Restriction endonuclease subunit S and a 72-residue minibinder: working through the mutations

The target is restriction endonuclease subunit S from Bacteria; the sequence shown may be a single domain of it.

Target sequence: MRLGDVCTKISSGATPKGGKEAYKPFGIPLIRSQNVLDWSFTGNGLAFIDEVQAAALANVEVEPHDILLNITGDSVARACMVPGWCTPARVNQHVFIVRPGSDLDPTFLLCFLQSSKPLLLKLASSGATRNALTKGMIEDLEVELPDIETQRAIASLIGQIQQKIILNQQINDYLAA

Starting minibinder, which serves as the current lead at the outset: SLLERLLEPYALASGILDAIMAAHHHHHHHHHHDDDDDEELREEAQELIVLLFEEAREIFEEEKEKRRRRRR

In silico complex, binder last:
Amino acid sequence: MRLGDVCTKISSGATPKGGKEAYKPFGIPLIRSQNVLDWSFTGNGLAFIDEVQAAALANVEVEPHDILLNITGDSVARACMVPGWCTPARVNQHVFIVRPGSDLDPTFLLCFLQSSKPLLLKLASSGATRNALTKGMIEDLEVELPDIETQRAIASLIGQIQQKIILNQQINDYLAA
Amino acid sequence: SLLERLLEPYALASGILDAIMAAHHHHHHHHHHDDDDDEELREEAQELIVLLFEEAREIFEEEKEKRRRRRR
Repeated sequence: MRLGDVCTKISSGATPKGGKEAYKPFGIPLIRSQNVLDWSFTGNGLAFIDEVQAAALANVEVEPHDILLNITGDSVARACMVPGWCTPARVNQHVFIVRPGSDLDPTFLLCFLQSSKPLLLKLASSGATRNALTKGMIEDLEVELPDIETQRAIASLIGQIQQKIILNQQINDYLAA
Repeated sequence: SLLERLLEPYALASGILDAIMAAHHHHHHHHHHDDDDDEELREEAQELIVLLFEEAREIFEEEKEKRRRRRR
């Protein structure tokens, strides 16, 4: 089936008027490609906008469990799940929101996009604009979906391994300090 | 069932991850801490996750193909 048929949103946002000079010291997060790493999100350099700026970007509000996908530049095809603390937020033009529908588990979607990264890089390099993924390219990705209970079982196993990685990194950081 | 077929790949992946983490932790105790080593560990662990996911998809595709053949 097509990925677009099982997602409720695939879209990017925009940079607020004034560019970087219009960002605020705090407020509503504006997520940029630098915040999206493979499998993880970083708050380093996170930009903020005020409520007026966010209202102009209401069509690209980031919700819990959204998958963020970089679609331009050197970081193209990096993907992660947005952390709960960083919602509600907005994205700029370099990040897709990929929102799973009720038949697609969010962790399964992240795994699918990460396993598809070689294909995504090939698609990005083959378009009229180099290092760019289009909405159509993402919507047209072919995905084989087991039933939702099977997806959740697979996601649970992968999540346990992810938690082992995260916990070991935190312990190592503590001991090194 | 599909879940039963996933237990072996999961157990193998979890054991390999434990070994990778143990070896990396031991290395840090004997050598100066290095950000490149931490990034390599993360990349190896992330590749393992992708391999587990791909194995799970292959098992699912095999079960789907068997069910389609039985319906004929």

Every structure here is a computed model, and whether a mutation strengthens, weakens or preserves binding was likewise judged by computation, not measured.

Problem: The first step makes two mutations together, H25Q and F53Q. Binder His25, on helix 1, hydrogen-bonds to target Asn172. Binder Phe53, on helix 2, sits against target Phe108, Cys111, Phe112, Ser115 and Ile154. Is the H25Q, F53Q variant predicted to hold onto the target as well as before?

Solution: No, it is predicted to hold on less well, and the starting design remains the current lead. The model offers no reliable placement for either glutamine, so there are no new contacts to read. A likely factor is that F53Q puts a polar amide where an aromatic ring met mostly hydrophobic neighbors, but the pair does not show how much each mutation matters.

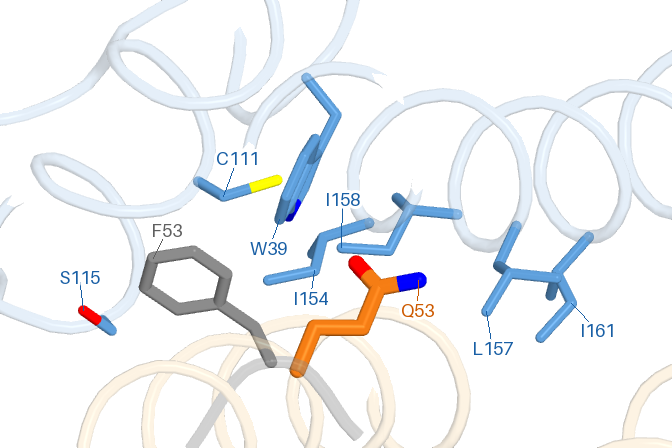
F53Q laid onto the earlier design's pose, with the old side chain gray, the new one orange and target residues including Trp39, Cys111, Ser115 and Ile154 blue. Here and below, any dashes link polar atoms that lie close in one sampled model; the text follows the consensus of the predictions, so the two can differ.

Problem: This step combines F53Y and E54D, neighbors on binder helix 2. Phe53 has the contacts just described, while binder Glu54 only grazes target Ser115. Should F53Y with E54D be considered a predicted gain-of-binding variant?

Solution: No, predicted binding is neutral, and the current lead is unchanged. Tyr53 meets the same five target residues that Phe53 did, and Asp54 now hydrogen-bonds to target Ser115. Tyrosine probably serves here because it keeps the aromatic ring. The extra hydrogen bond brings no visible gain, though a small effect from one mutation could be hiding one from the other.

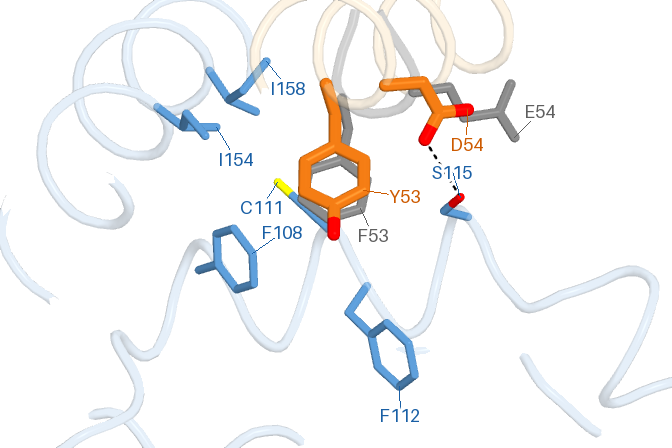
F53Y and E54D beside target Phe108, Cys111, Phe112, Ser115, Ile154 and Ile158.

Problem: F53L is made alone. Binder Phe53 still lies against target Phe108, Cys111, Phe112, Ser115 and Ile154, and leucine is also hydrophobic, but smaller and without a ring. Is the F53L variant predicted to bind the target more weakly than the current lead, or more strongly?

Solution: More weakly, according to the prediction, so Phe53 stays. No trustworthy position for Leu53 comes out of the model. Since this mutation stands alone, the predicted loss belongs to it. Hydrophobic character by itself seems not to be enough here; the size and flat face of an aromatic ring probably matter too.

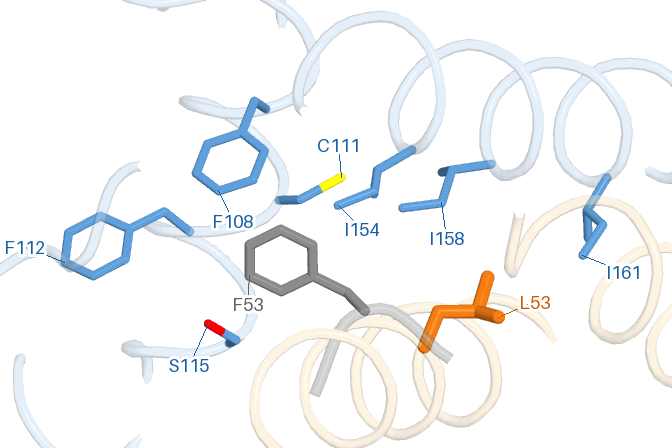
F53L laid onto the earlier design's pose, near target Phe108, Cys111, Phe112, Ser115 and Ile154.

Problem: V50T swaps one small branched side chain for another of nearly the same size. Binder Val50, on helix 2, rests against target Ser115. Predict the outcome of V50T on complex formation with the target.

Solution: Complex formation is predicted to be disfavoured, and Val50 is kept. The pose for Thr50 is too uncertain to give contacts. Because valine and threonine are so alike in size, the likelier cause is polarity: threonine brings a hydroxyl group in place of a methyl.

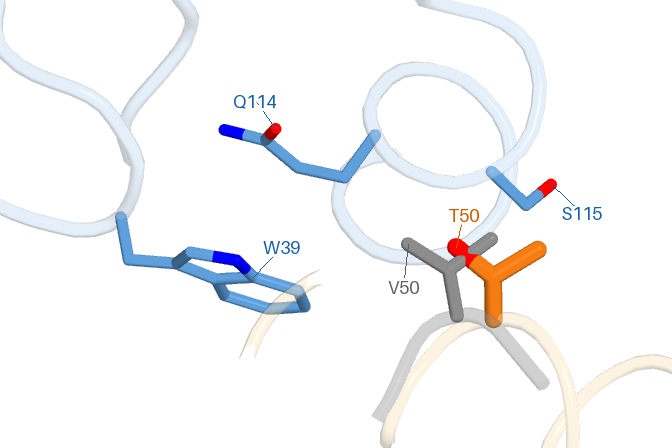
V50T beside target Trp39, Gln114 and Ser115.

Problem: D18N removes a negative charge from binder helix 1. Asp18 forms a salt bridge with target Lys164. Is the D18N variant predicted to hold onto the target as well as before?

Solution: Yes, just as well, according to the prediction, though no better, so the current lead keeps Asp18. Asn18 makes only slight contact with target Lys164, and the salt bridge is gone. Elsewhere, binder Leu3 loses its contact with target Ala153, and binder Ile49 loses its contact with target Ile161. This salt bridge probably adds little to binding overall, as charged groups must give up water to pair.

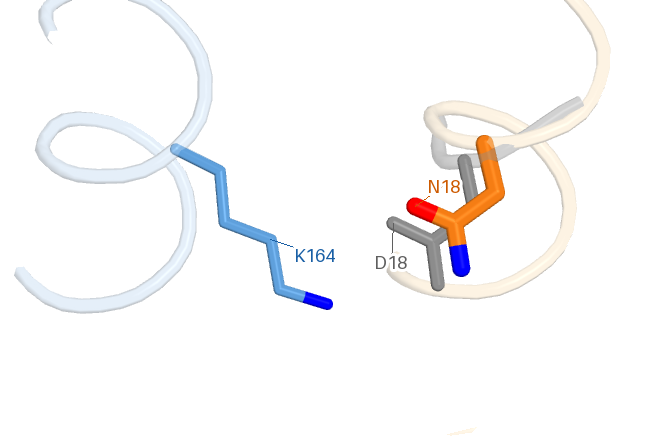
D18N beside target Lys164.

Problem: Two mutations arrive together, Y10G and F60W. Binder Tyr10, on helix 1, touches target Leu157 and Ile161 and hydrogen-bonds to target Gln160. Binder Phe60, on helix 2, leans on target Pro146. Should this double mutant be considered a predicted gain-of-binding variant?

Solution: No, it is predicted to lose binding, and neither mutation is carried forward. The modelled complex is not dependable enough to assign contacts to Gly10 or Trp60. Y10G takes away an entire side chain, which is a plausible source of trouble, while F60W keeps an aromatic group and enlarges it. The pair alone cannot divide the blame.

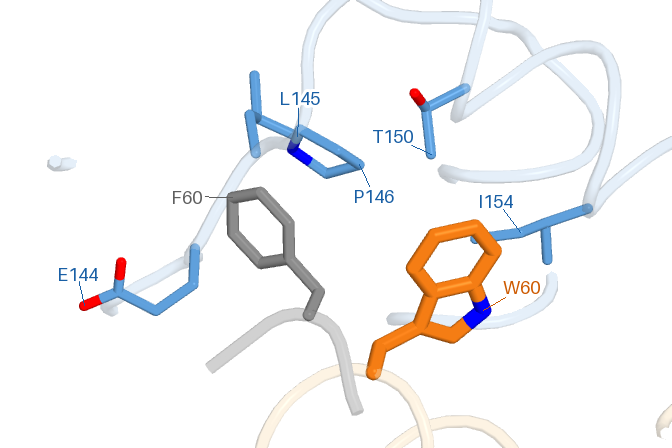
F60W laid onto the earlier design's pose, near target Glu144, Leu145, Pro146, Thr150 and Ile154.

Problem: Here three mutations are made at once: L17Q, H25Q and Q46I. On binder helix 1, Leu17 touches target Lys164 and Ile165, and His25 hydrogen-bonds to target Asn172. On helix 2, binder Gln46 hydrogen-bonds to the backbone of target Asp38 and lies against target Trp39. Is the triple variant predicted to bind the target more weakly than the current lead, or more strongly?

Solution: More weakly, the prediction says, and all three original residues stay. None of the new side chains can be placed with confidence. L17Q trades a hydrophobic group for a polar one, whereas Q46I does the opposite and gives up the means to hydrogen-bond to Asp38. Any of the three mutations could contribute, and nothing here separates them.

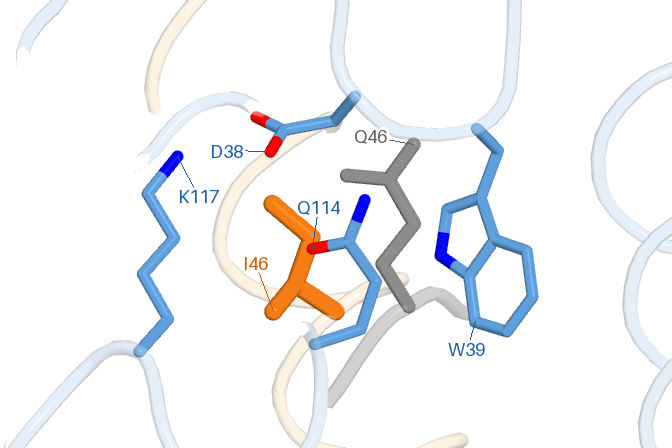
Q46I beside target Asp38, Trp39, Gln114 and Lys117.

Problem: Another triple follows: Y10M, F53L and E61A. Binder Tyr10 contacts target Leu157, Ile161 and Gln160; binder Phe53 fills its place among target Phe108, Cys111, Phe112, Ser115 and Ile154; binder Glu61, on helix 2, lies just within reach of target Glu144. Predict the outcome of these mutations on complex formation with the target.

Solution: Complex formation is predicted to be disfavoured, leaving the current lead as it was. The new contacts cannot be read from the model. F53L was already predicted to weaken binding when made alone, so it probably accounts for part of the loss. What Y10M and E61A add remains open.

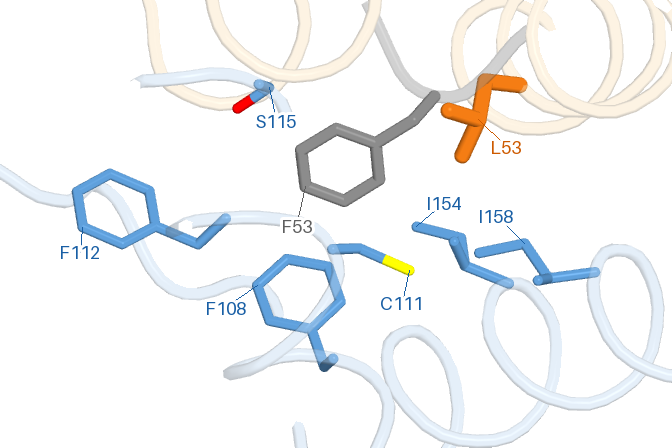
F53L beside target Phe108, Cys111, Phe112, Ser115, Ile154 and Ile158.

Problem: Y10G now appears without a partner. Binder Tyr10 touches target Leu157 and Ile161 and hydrogen-bonds to target Gln160. Is the Y10G variant predicted to hold onto the target as well as before?

Solution: No, the prediction is that it holds on less well, so Tyr10 remains. No firm pose emerges for the variant. Glycine has no side chain to replace the lost contacts, which is the simplest explanation. The result also bears on the earlier pairing of Y10G with F60W: the loss there could have come from Y10G, so that step says little about Trp60 either way.

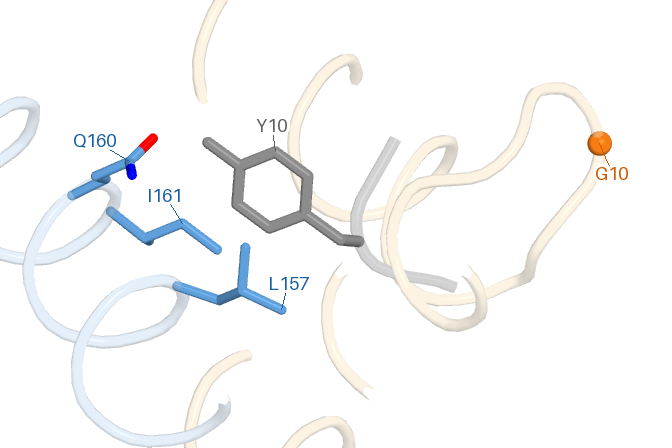
Y10G laid onto the earlier design's pose, near target Leu157, Gln160 and Ile161.

Problem: S14N and I49F are made together. Binder Ser14, on helix 1, hydrogen-bonds to target Lys164. Binder Ile49, on helix 2, lies against target Trp39, Ile158, Ile161 and Gln162. Should S14N with I49F be considered a predicted gain-of-binding variant?

Solution: No, it is predicted to lose binding, and Ser14 and Ile49 are retained. The model does not settle on a position for Asn14 or Phe49. Phenylalanine is bulkier than isoleucine and may fit poorly at position 49, but with two mutations in play that remains a guess.

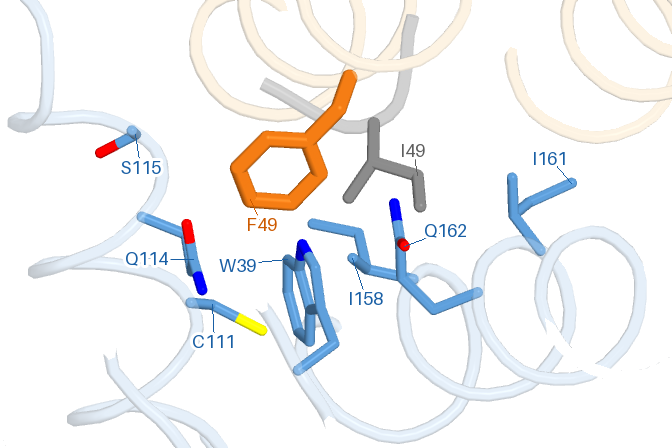
I49F beside target Trp39, Cys111, Gln114, Ser115, Ile158, Ile161 and Gln162.

Problem: I49V and F53M both alter hydrophobic residues on binder helix 2. Ile49 touches target Trp39, Ile158, Ile161 and Gln162; Phe53 touches target Phe108, Cys111, Phe112, Ser115 and Ile154. Is this variant predicted to bind the target more weakly than the current lead, or more strongly?

Solution: More weakly, by prediction, and neither mutation is kept. Contacts for Val49 and Met53 cannot be stated. Methionine is hydrophobic but has no ring, so F53M may fail for the same reason as F53L. I49V, which trims a single carbon, cannot be judged from this pair.

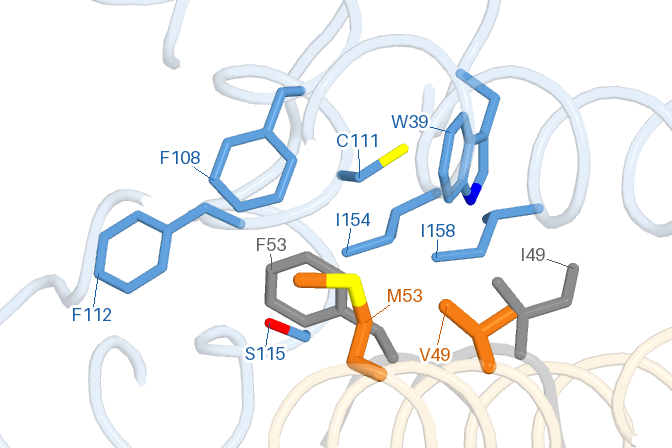
F53M and I49V beside target Trp39, Phe108, Cys111, Phe112, Ser115, Ile154 and Ile158.

Problem: L17S is made alone on binder helix 1. Leu17 rests on target Lys164 and Ile165. Predict the outcome of L17S on complex formation with the target.

Solution: Complex formation is predicted to be disfavoured, and Leu17 stays in the current lead. Ser17 has no well-defined position in the model. Serine is both smaller and more polar than leucine, so it probably gives up hydrophobic contact, notably with target Ile165.

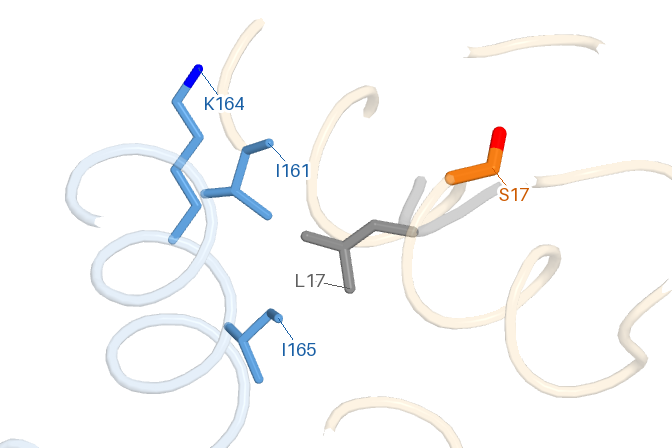
L17S beside target Ile161, Lys164 and Ile165.

Problem: E61R reverses a charge near the end of binder helix 2. Binder Glu61 makes only marginal contact with target Glu144, another negatively charged residue. Is the E61R variant predicted to hold onto the target as well as before?

Solution: Yes, and even better, by prediction. E61R is carried forward and becomes part of the current lead. Arg61 forms a salt bridge with target Glu144. The likely reason is simple: two like charges are replaced by an opposite pair, and the mutation stands alone, so the predicted gain is its own.

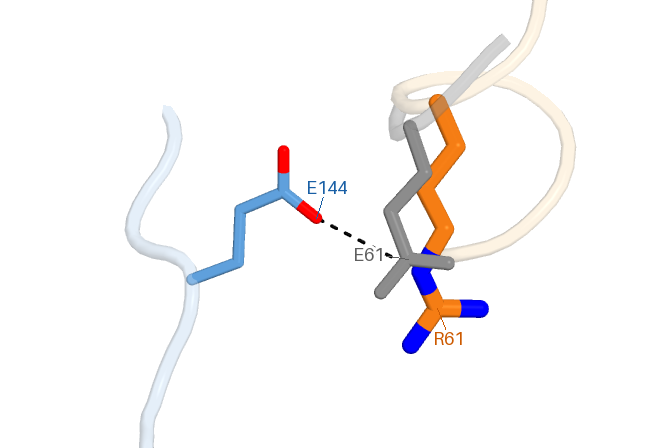
E61R beside target Glu144.

Problem: With Arg61 in place, S14M and I49K are made together. Binder Ser14 hydrogen-bonds to target Lys164, and binder Ile49 touches target Trp39, Ile158, Ile161, Gln162 and Ile165. Should this pair be considered a predicted gain-of-binding variant?

Solution: Yes, it is predicted to gain binding, and both mutations join the current lead. Met14 reaches target Ile161 as well as Lys164. Lys49 stays against Trp39, Ile158, Ile161 and Gln162, adds a hydrogen bond to Gln162, and gives up Ile165. Binder Leu2 also gains contact with target Ile154. Lysine probably works because its long carbon chain can lie along hydrophobic residues while its charged end stays polar. The share due to each mutation is unknown.

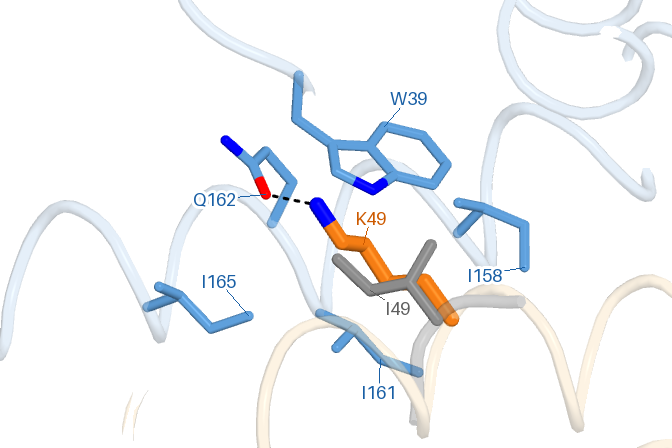
I49K beside target Trp39, Ile158, Ile161, Gln162 and Ile165.

Problem: R57M is made alone on binder helix 2. Arg57 brushes target Phe112 and Ser115 without settling on either. Is the R57M variant predicted to bind the target more weakly than the current lead, or more strongly?

Solution: More strongly, the prediction says, so Met57 is carried forward. It touches target Phe108, Glu144 and Pro146. On helix 1, binder Leu17 gains target Ile161 and Met21 gains Lys164, while Leu2 loses Ile154 and Leu3 loses Ala153. The probable benefit is an uncharged, flexible, hydrophobic side chain beside Phe108 and Pro146.

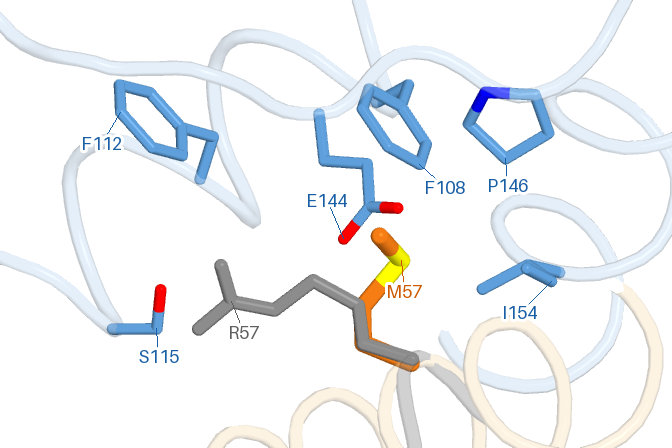
R57M beside target Phe108, Phe112, Ser115, Glu144, Pro146 and Ile154.

Problem: Three mutations come together: H25N, L41Y and F60W. In the current lead, binder His25 has no steady contact with the target, binder Leu41 on helix 2 is only marginally near target Asn168, and binder Phe60 lies against target Glu144 and Pro146. Predict the outcome on complex formation with the target.

Solution: Complex formation is predicted to be favoured, and all three mutations are kept. Asn25 hydrogen-bonds to target Asn168 and Asn172. Trp60 covers Glu144, Leu145 and Pro146, while Tyr41 has only slight contact with Ile165 and Asn168. Binder Phe53 also gains target Ile158, though binder Lys64 loses its salt bridge with Glu144. Tryptophan's larger aromatic surface probably helps, but the triple does not isolate it.

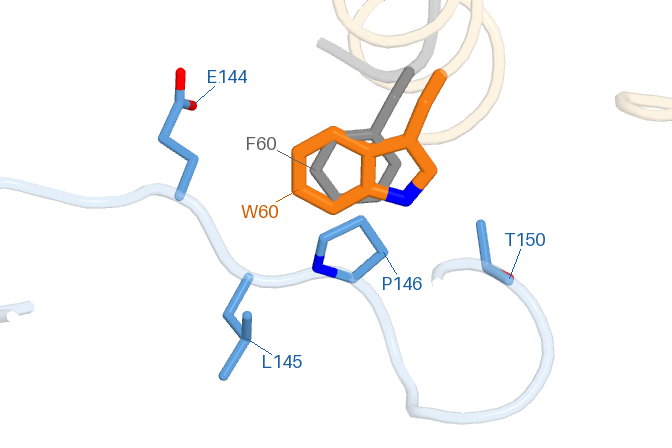
F60W beside target Glu144, Leu145, Pro146 and Thr150.

Problem: L2F and Q46S change one residue on each helix. Binder Leu2, on helix 1, touches target Thr150; binder Gln46, on helix 2, lies against target Trp39. Is this variant predicted to hold onto the target as well as before?

Solution: Yes, and even better, the prediction says, so both mutations enter the current lead. Phe2 spans target Thr150 and Ile154, and Ser46 hydrogen-bonds to Trp39. Binder Glu54 gains a hydrogen bond to Ser115, and Trp60 reaches Thr150. In exchange, binder Tyr10 loses its hydrogen bond to Gln160, and Ala45 loses Ile165. Phenylalanine's greater size probably explains its wider reach, but the predicted gain belongs to the pair.

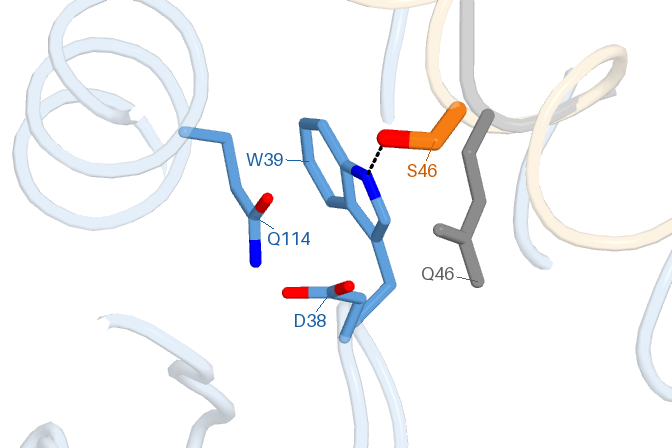
Q46S beside target Asp38, Trp39 and Gln114.

Problem: Y10K and L17Y both fall on binder helix 1. Tyr10 touches target Leu157 and Gln160; Leu17 touches target Ile161, Lys164 and Ile165. Should Y10K with L17Y be considered a predicted gain-of-binding variant?

Solution: No, it is predicted to lose binding, and Tyr10 and Leu17 are retained. Lys10 touches Leu157 and hydrogen-bonds to Gln160; Tyr17 keeps Lys164 and Ile165, hydrogen-bonds to Asn168, but gives up Ile161. Nearby, binder Met14 gains Gln160 and Leu52 gains Ile161, while Leu6 loses Leu157, Met21 loses Lys164 and Asn25 loses its bond to Asn168. The new hydrogen bonds apparently do not repay the disturbed contacts, though the contacts alone do not settle why.

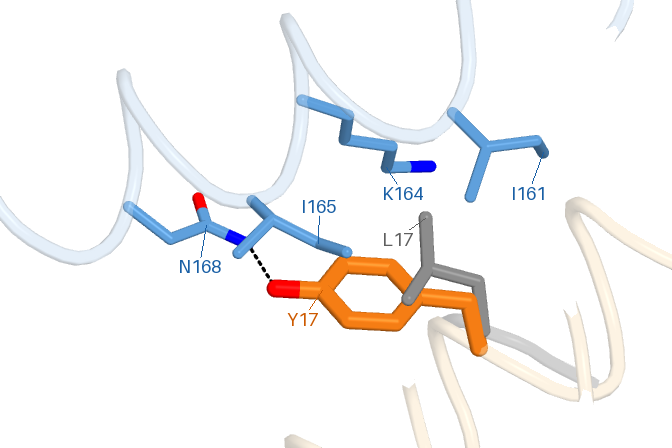
L17Y beside target Ile161, Lys164, Ile165 and Asn168.

The best design overall is therefore the lead that entered that step. It carries L2F, S14M, H25N, L41Y, Q46S, I49K, R57M, F60W and E61R, and is predicted to be far better than the start.

Final sequence: SFLERLLEPYALAMGILDAIMAAHNHHHHHHHHDDDDDEEYREEASELKVLLFEEAMEIWREEKEKRRRRRR

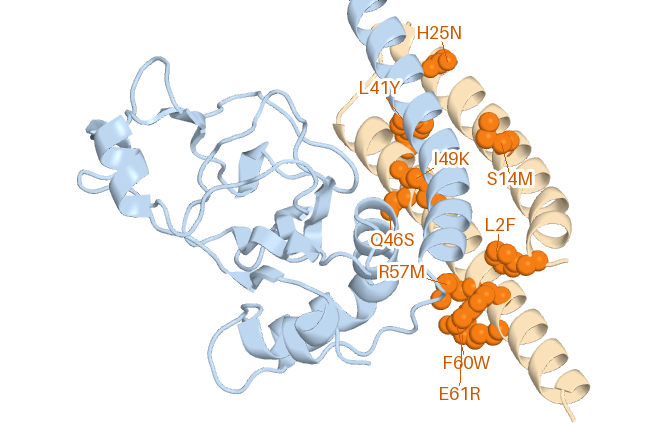
The whole final complex, with the target pale blue, the binder pale orange and the side chains that differ from the start shown as orange spheres.

What does this target want from a binder? The predictions favor a hydrophobic core with polar and charged contacts placed around it. Position 53 is the clearest case: it calls for an aromatic side chain among target Phe108, Cys111, Phe112, Ser115 and Ile154. Phenylalanine serves, tyrosine seems tolerated, and leucine is predicted to be too little. On helix 1, keep Tyr10 against target Leu157 and Leu17 against target Ile161 and Ile165; glycine at 10 and serine at 17 each weaken predicted binding on their own. Keep valine at 50, where even threonine is predicted to be disfavoured.

Around target Glu144 and Pro146, the predictions favor arginine at 61 to pair with the glutamate and methionine at 57 for hydrophobic contact, both supported by mutations made alone. Tryptophan at 60 fits the same area, but its support comes from a group of mutations. The same caution covers Met14 with Lys49, Phe2 with Ser46, and Asn25, which hydrogen-bonds to target Asn168 and Asn172. Tyr41 has little contact to argue for it.

Avoid negative charge at position 61, facing Glu144, and avoid trading the hydrophobic residues at 17, 50 and 53 for small or polar ones. Do not count on every salt bridge, either: the one from Asp18 to target Lys164 can be lost with no predicted cost. A new hydrogen bond is probably worth most when the hydrophobic contacts around it stay in place.